# A Nanobody on a Helix-Turn-Helix Type 11 Protein: Substitutions at the Interface

Target, the helix-turn-helix type 11 domain-containing protein from Candidatus Lokiarchaeota archaeon (possibly one domain of it): MSNIEIKQIILEFLKRSYPKDFSVQEVANETKFHRNTVSVYLKVMVAEKKVLITRKIGKANLYSFLKL

Starting nanobody, numbered sequentially from its first residue: DVQLVESGGGLVQPGGSLRLSCAASGRTISTDVVGWFRQAPGKAREFVVAIINGGSTVDAVSLEGRFTISRDNAKNTVYLQINSLRPEDTAVYYCASWAASYDSGGYPKLTLSYWGQGTLVTVSS

The predicted pose of the binder on its target:
Amino acid sequence: MSNIEIKQIILEFLKRSYPKDFSVQEVANETKFHRNTVSVYLKVMVAEKKVLITRKIGKANLYSFLKL
Amino acid sequence: DVQLVESGGGLVQPGGSLRLSCAASGRTISTDVVGWFRQAPGKAREFVVAIINGGSTVDAVSLEGRFTISRDNAKNTVYLQINSLRPEDTAVYYCASWAASYDSGGYPKLTLSYWGQGTLVTVSS
């Protein structure tokens, strides 16, 4: 089935949560999507300039909505 | 067989309100991620609002809080309340659910999605 809707849900979750940032695992916990799916879409949305990697804690990136 | 059936669409005046229903059969959707999407003529389907983990809701920020989702687990039904209707809200509204399973580590894993047929909302200009 279409994964575009999952991407949209993740993006809107980040928008509504702005300026808070989240790890992949935190987004997966909040949205009930698998962490591998969340990771793929967060990376895609960073490349699309919709999401920003705000910081790194250990090896984990944290992500937030990119508000300009 | 799993079915989602939307109802409640119709012709409404600008500034009005409307409640859409999404009745599920064939499975209990109380633990699914459930959302509303809409598609206006000539446009891509867009996200409106969803119920996610623990019953929390996420709505599209551009819709300015005019769309509220709720769930009645006893009726296996999800609702969309639309307030302050505008002509640009004219669209076919779809409900969708994503059944989650859990892997051996206890993490949710999306396996299946189900979609309704849609219900038309027309807001007069």

Every structure and every outcome below is computed; nothing has been measured at the bench.

1. p.Asn53Gly outperforms the template, here the starting nanobody, in silico. Residue 53 is in CDR2, facing the end of a target helix. Asn53 rests against the target's Asn29, Glu30 and Lys32, its side chain hydrogen-bonds to the backbone of Asn29, and its own backbone pairs with that of Glu30. Gly53 keeps only the backbone pairing. Elsewhere, the binder's Ile52 now reaches the target's Phe13, and Trp98 reaches Phe33. The gain probably reflects the smaller residue letting its neighbours settle closer. Gly53 enters the template.

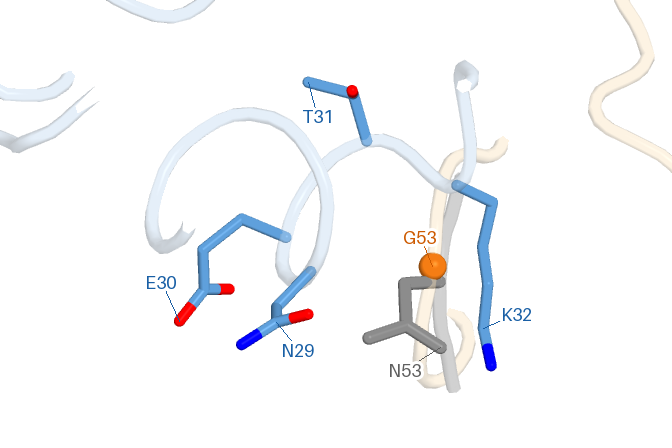
p.Asn53Gly, with the old side chain in gray, the new one in orange and the target's Asn29, Glu30, Thr31 and Lys32 in blue. Only one of the repeated predictions is pictured each time, with dashes for its possible hydrogen bonds; only those that persist from model to model count as bonds in the text.

2. p.Gly53Gln is far inferior to the template by the score. The substitution puts a long, polar side chain where glycine offers the target only its backbone, paired with that of Glu30. The model finds no reliable placement for the variant, so the fate of that pairing cannot be read. Bulk is the likeliest problem, since glutamine could in principle form hydrogen bonds of its own. Gly53 stays.

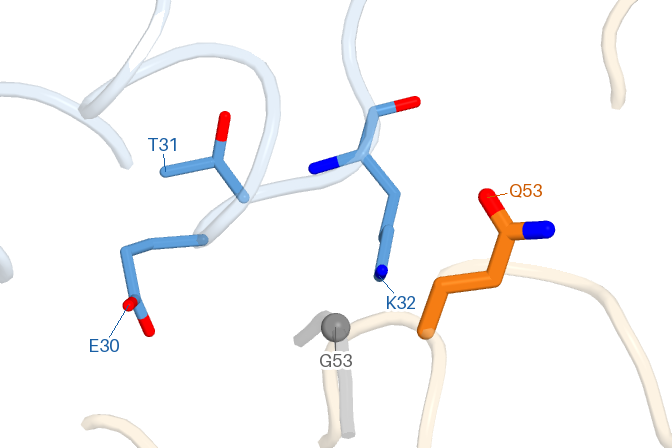
p.Gly53Gln beside the target's Glu30, Thr31 and Lys32.

3. p.Thr111Val underperforms in silico, and by a large margin. Thr111, in CDR3, lies against the target's Phe33. Valine is close to threonine in size but has no hydroxyl group, so lost polarity is the plausible cause. The template's contact with an aromatic ring does not by itself explain so large a drop, and the variant has no dependable modelled pose to consult. The template keeps Thr111.

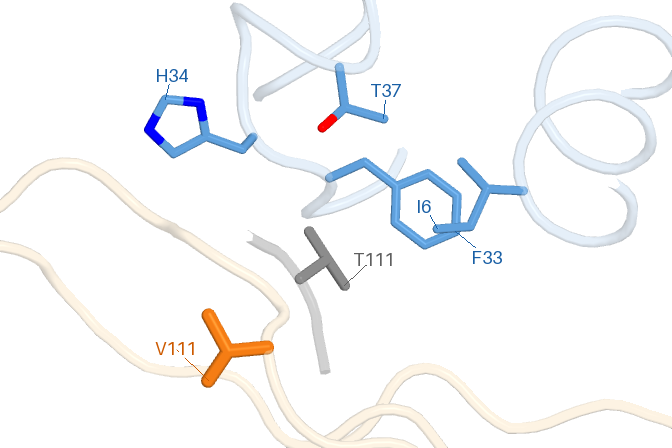
p.Thr111Val near the target's Ile6, Phe33, His34 and Thr37.

4. p.Val33Ile + p.Trp98Phe + p.Thr111Val is inferior to the template by the score. In the template, Val33 of CDR1 and Thr111 both touch the target's Phe33, while Trp98 of CDR3 covers Glu5, Ile6, Ile9 and Phe33. The variant enlarges the first side chain, shrinks the second and makes the third nonpolar. p.Thr111Val is already costly alone, so it may account for the loss; what the other two contribute cannot be separated. The model's placement of the variant is too uncertain to show new contacts, and all three substitutions are dropped.

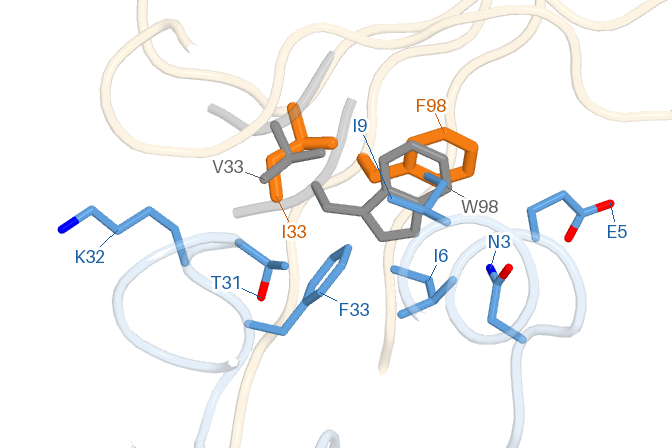
p.Val33Ile and p.Trp98Phe, with the target's Asn3, Glu5, Ile6, Ile9, Thr31, Lys32 and Phe33.

5. p.Gly53Ser underperforms the template in silico, though less severely than glutamine does at the same position. Serine is among the smallest side chains and is polar, yet it still falls short of glycine, whose backbone pairs with that of the target's Glu30. Taken with Asn53 and Gln53, the result suggests that this spot favors having no side chain at all. The serine variant cannot be placed with confidence, and Gly53 remains.

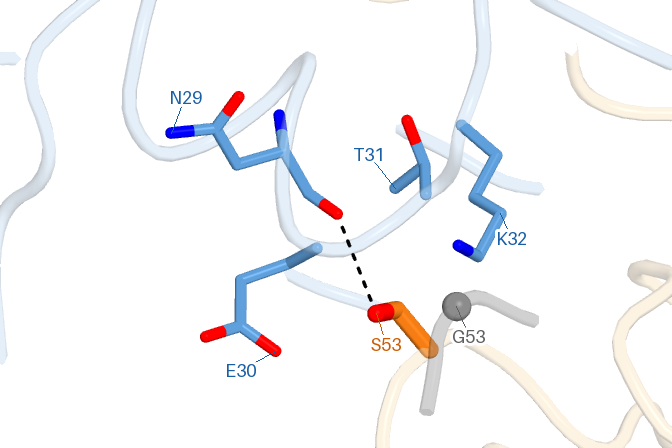
p.Gly53Ser facing the target's Asn29, Glu30, Thr31 and Lys32.

6. p.Thr31Asp is on a par with the template by the score. Thr31, in CDR1, has no lasting contact with the target. Asp31 gains a hydrogen bond from its backbone to the target's Lys32. The new negative charge near a lysine looks favorable on paper, but the modelled bond does not involve the side chain, and no predicted benefit follows. The template retains Thr31.

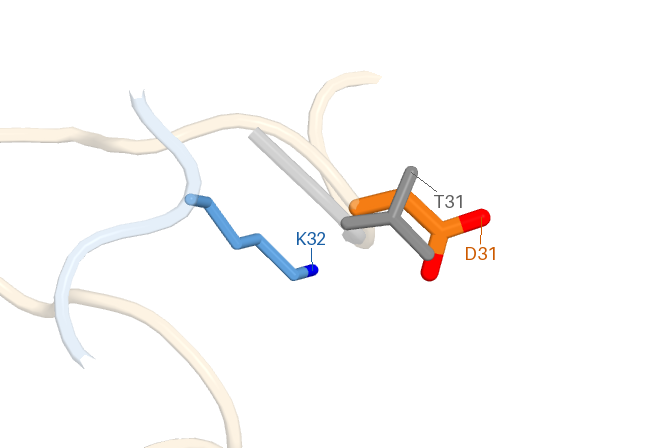
p.Thr31Asp next to the target's Lys32.

7. p.Ala50Ser + p.Gly53Ser + p.Pro108Leu is far inferior to the template by the score. Ala50, in CDR2, only grazes the target's Ile9; Gly53 pairs through its backbone with Glu30; Pro108, in CDR3, rests on His34. The serine at 53 is unfavorable alone and probably contributes here. The drop is larger than that substitution gives by itself, but whether Ser50, Leu108 or the combination adds the rest is unresolved, as is the variant's pose. None of the three is kept.

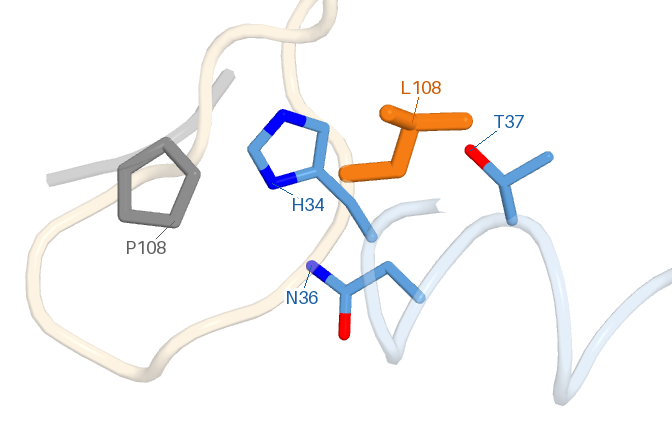
p.Pro108Leu near the target's His34, Asn36 and Thr37, with the variant laid onto the template's pose.

8. p.Ile52Thr underperforms in silico by a wide margin. Ile52, in CDR2, sits against the target's Phe13 and Thr31. Threonine is smaller and more polar, so it should cover the phenylalanine ring less well, a likely reason for the loss. No trustworthy pose emerges for the variant, and Ile52 is retained.

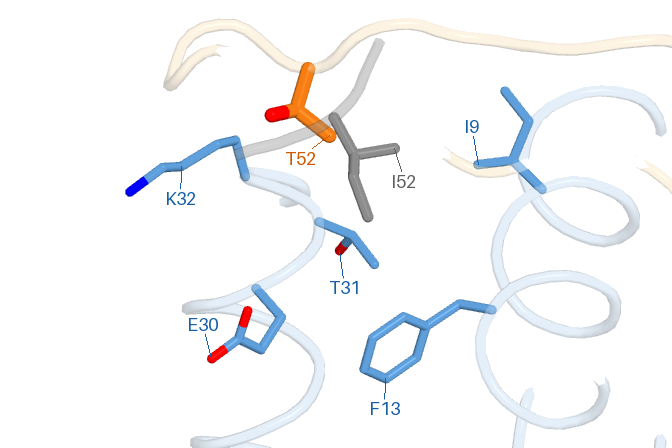
p.Ile52Thr with the target's Ile9, Phe13, Glu30, Thr31 and Lys32.

9. p.Gly54Asp is far inferior by the score. Gly54 follows Gly53 in CDR2 and makes only a glancing contact with the target's Lys32. Attraction between aspartate and lysine might be expected to help, but the prediction goes the other way. The added side chain may be too large for this tight stretch. The variant's contacts remain unclear, and the template keeps Gly54.

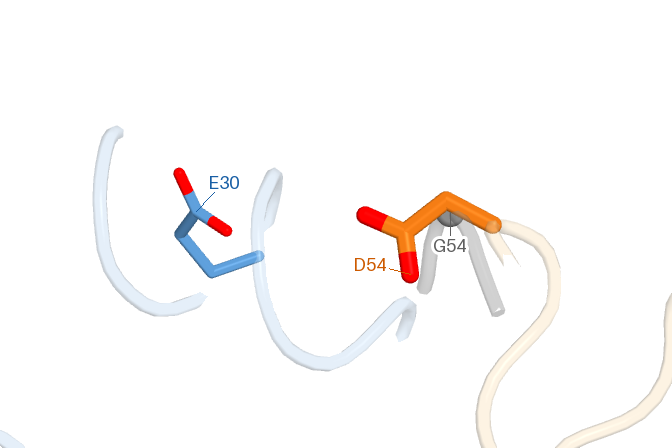
p.Gly54Asp beside the target's Glu30, with the variant laid onto the template's pose.

10. p.Thr31Asp + p.Val33Ser + p.Ser56Thr greatly outperforms the template in silico. Asp31 merely brushes the target's Lys32. Val33 had touched Phe33; Ser33 instead lies against Lys32, and its side chain hydrogen-bonds to the backbone of Thr31. Thr56, in CDR2, meets Phe13, where Ser56 had no steady contact.

 The binder's framework shifts its contacts too: Phe37 gains the target's Met1, while Phe47 loses its backbone hydrogen bond to Gln8 and its contact with Glu12, and Val61 loses a backbone hydrogen bond to Glu12. Trp98 gains Met1 and a side-chain hydrogen bond to the backbone of Thr31. Asp31 was neutral alone in the earlier template, so the gain probably depends on Ser33, Thr56 or the combination; the shares are unknown. All three substitutions join the template.

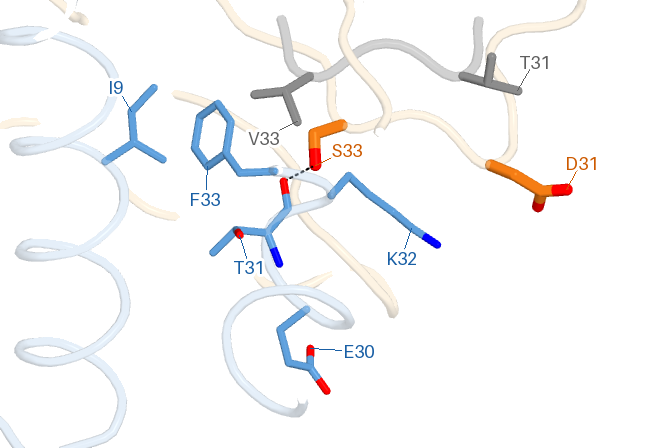
p.Thr31Asp and p.Val33Ser with the target's Ile9, Glu30, Thr31, Lys32 and Phe33.

11. p.Ile52Leu is far superior to the template by the score. Ile52 touches the target's Phe13 and Thr31; Leu52 holds both and adds Glu30. Alongside it, the binder's Gly55 and Thr56 each gain a backbone hydrogen bond to Glu30, and the side chain of Thr56 forms another. Leucine and isoleucine are equally greasy and contain the same atoms, so the difference presumably lies in side-chain shape. Leu52 is carried forward.

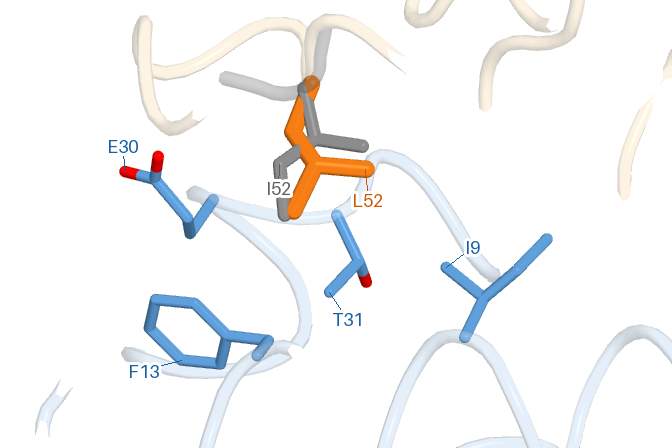
p.Ile52Leu against the target's Ile9, Phe13, Glu30 and Thr31.

12. p.Ala100Gln matches the template in silico. Ala100, in CDR3, pairs backbone to backbone with the target's Lys32 and lies against His34. Gln100 gives up both and instead touches Phe33, with its side chain hydrogen-bonded to the backbone of that residue. The binder's Pro108 also loses His34. The new polar contact seems to offset what is lost, leaving no reason to replace Ala100.

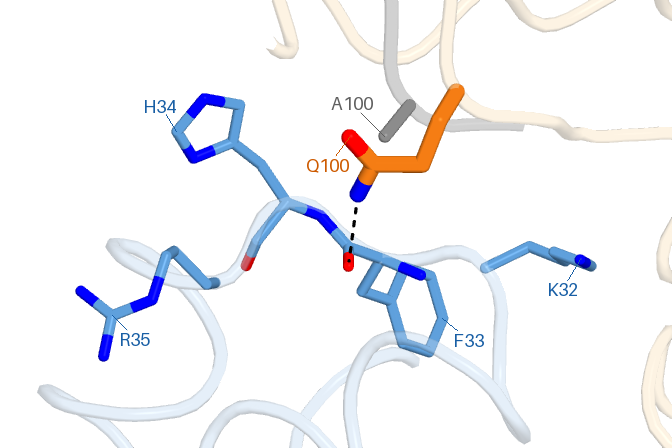
p.Ala100Gln with the target's Lys32, Phe33, His34 and Arg35.

13. p.Ser33Asp + p.Gly54His + p.Trp98Phe is far inferior to the template by the score. Ser33 hydrogen-bonds through its side chain to the backbone of the target's Thr31 and rests on Lys32. Gly54 now pairs with the backbone of Glu30. Trp98 spans Met1, Ile9, Lys32 and Phe33, and its side chain also hydrogen-bonds to the backbone of Thr31. Phenylalanine has no hydrogen-bonding group in its side chain, so that last bond cannot survive, but the loss cannot be divided among the three substitutions. The model gives no firm pose, and the template is unchanged.

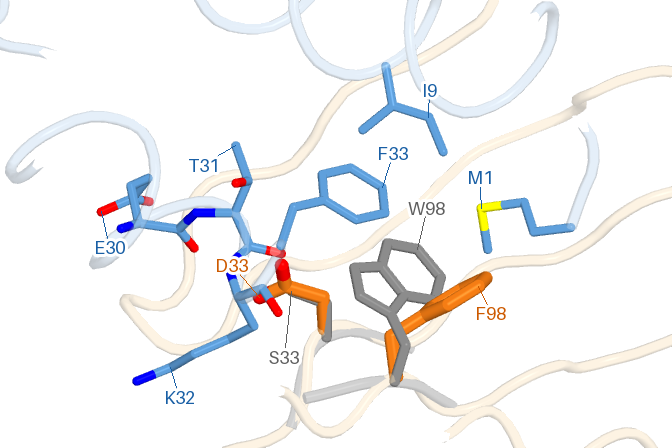
p.Ser33Asp and p.Trp98Phe near the target's Met1, Ile9, Glu30, Thr31, Lys32 and Phe33, with the variant laid onto the template's pose.

14. p.Leu110Met is level with the template in silico. Leu110, in CDR3, lightly touches the target's His34, and Met110 does the same. One flexible, nonpolar side chain replaces another at the margin of the contact, so a neutral result is unsurprising. Leu110 stays.

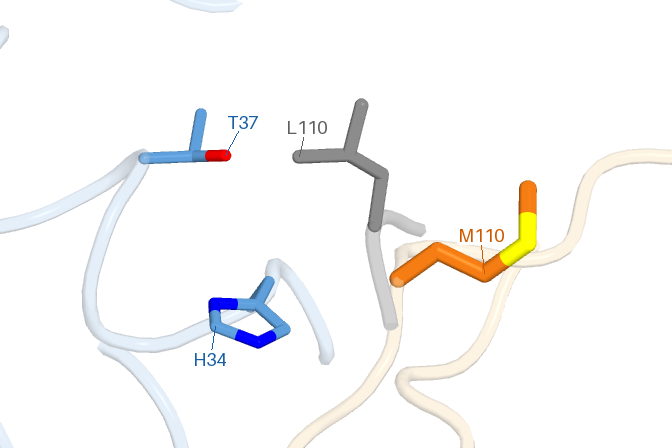
p.Leu110Met beside the target's His34 and Thr37.

15. p.Leu110Arg neither gains nor loses appreciably by the score. The change in character is drastic, from nonpolar to positively charged, yet Arg110 has the same slight contact with the target's His34 as leucine. The binder's Pro108 loses its own contact with His34, at no visible cost. The side chain at 110 probably has little involvement with the target. The template keeps Leu110.

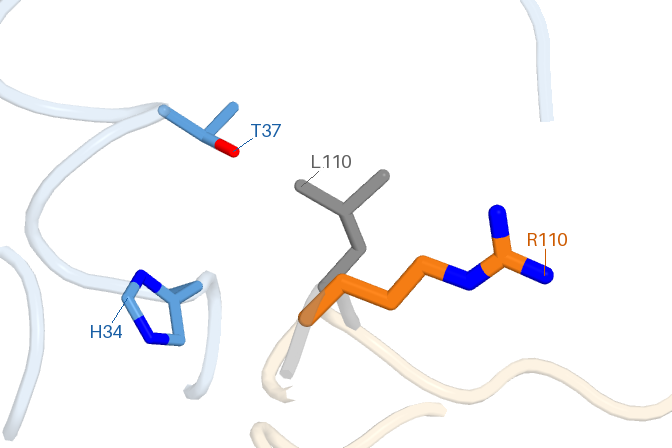
p.Leu110Arg beside the target's His34 and Thr37.

16. p.Ser33Met underperforms the template in silico by a large margin. Ser33's side-chain hydrogen bond to the backbone of the target's Thr31 and its contact with Lys32 give way to nonpolar contacts with Ile9 and Phe33. The whole pose shifts. The binder's Phe47 and Val61 recover contacts with Glu12, and Trp115 gains Glu5, but Phe37 loses Met1, Leu52 loses Glu30, and Gly53 loses its backbone pairing with Glu30. Methionine is larger and lacks serine's hydroxyl, which plausibly explains the change. Ser33 remains.

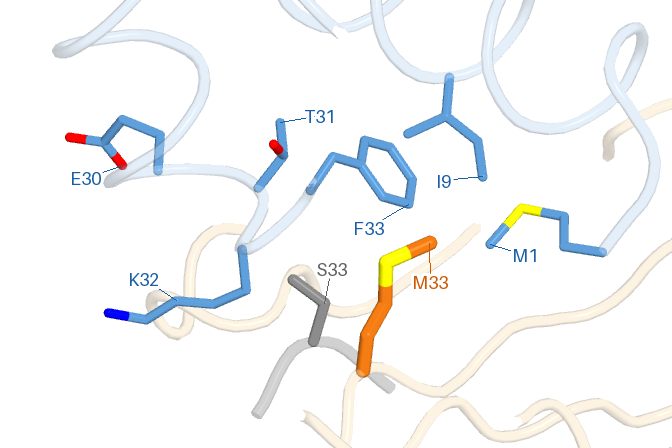
p.Ser33Met with the target's Met1, Ile9, Glu30, Thr31, Lys32 and Phe33.

The best design overall is therefore the template after p.Ile52Leu. It differs from the starting nanobody by p.Thr31Asp + p.Val33Ser + p.Ile52Leu + p.Asn53Gly + p.Ser56Thr, is predicted to be far superior to it, and has a confidently modelled interface.

Final nanobody: DVQLVESGGGLVQPGGSLRLSCAASGRTISDDSVGWFRQAPGKAREFVVAILGGGTTVDAVSLEGRFTISRDNAKNTVYLQINSLRPEDTAVYYCASWAASYDSGGYPKLTLSYWGQGTLVTVSS

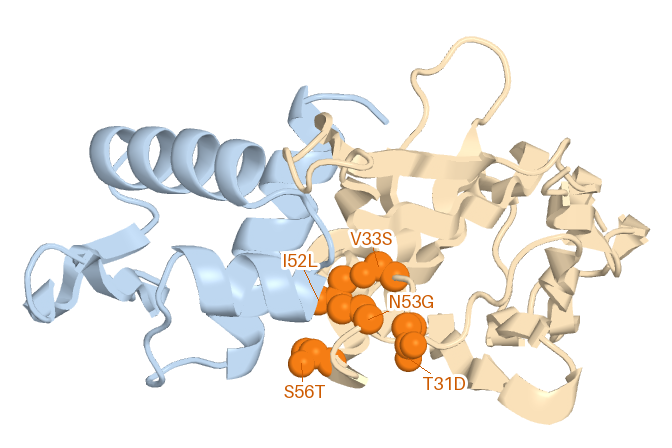
The whole final complex, with the target in pale blue, the binder in pale orange and the side chains that differ from the start as orange spheres.

What this target wants, as far as the predictions show, is a close fit by CDR2 around Phe13, Glu30 and Thr31. Position 52 favors leucine over isoleucine, and a smaller, more polar threonine is to be avoided. Position 53 favors glycine over asparagine, serine and glutamine, leaving the backbone to pair with Glu30. Position 54 also appears to need glycine: aspartate is costly alone, while histidine was tried only in company. Thr56 contacts Phe13 and hydrogen-bonds to Glu30, but it arrived with two other substitutions, so its own worth is unproven.

In CDR1, the predictions favor a small, polar serine at position 33, near Thr31 and Lys32, and disfavor methionine. The move from valine to serine was never tested alone, and the failure with aspartate came in a combination. Position 31 looks permissive.

In CDR3, Trp98 joins a broad aromatic surface to a side-chain hydrogen bond. Keeping it is prudent, although phenylalanine was tried only alongside other substitutions. Thr111 is better supported: valine is costly alone, and in the final model threonine's side chain hydrogen-bonds to the backbone of His34. Position 100 accepts alanine or glutamine, and position 110 tolerates leucine, methionine or arginine, so neither looks like a place where much is won. Pro108 rests on His34, but its value was not isolated.

The framework adds Phe37 and Phe47 against the target's first helices and a salt bridge from Arg45 to Glu5. These were never varied, so retaining them is a cautious choice rather than a tested one.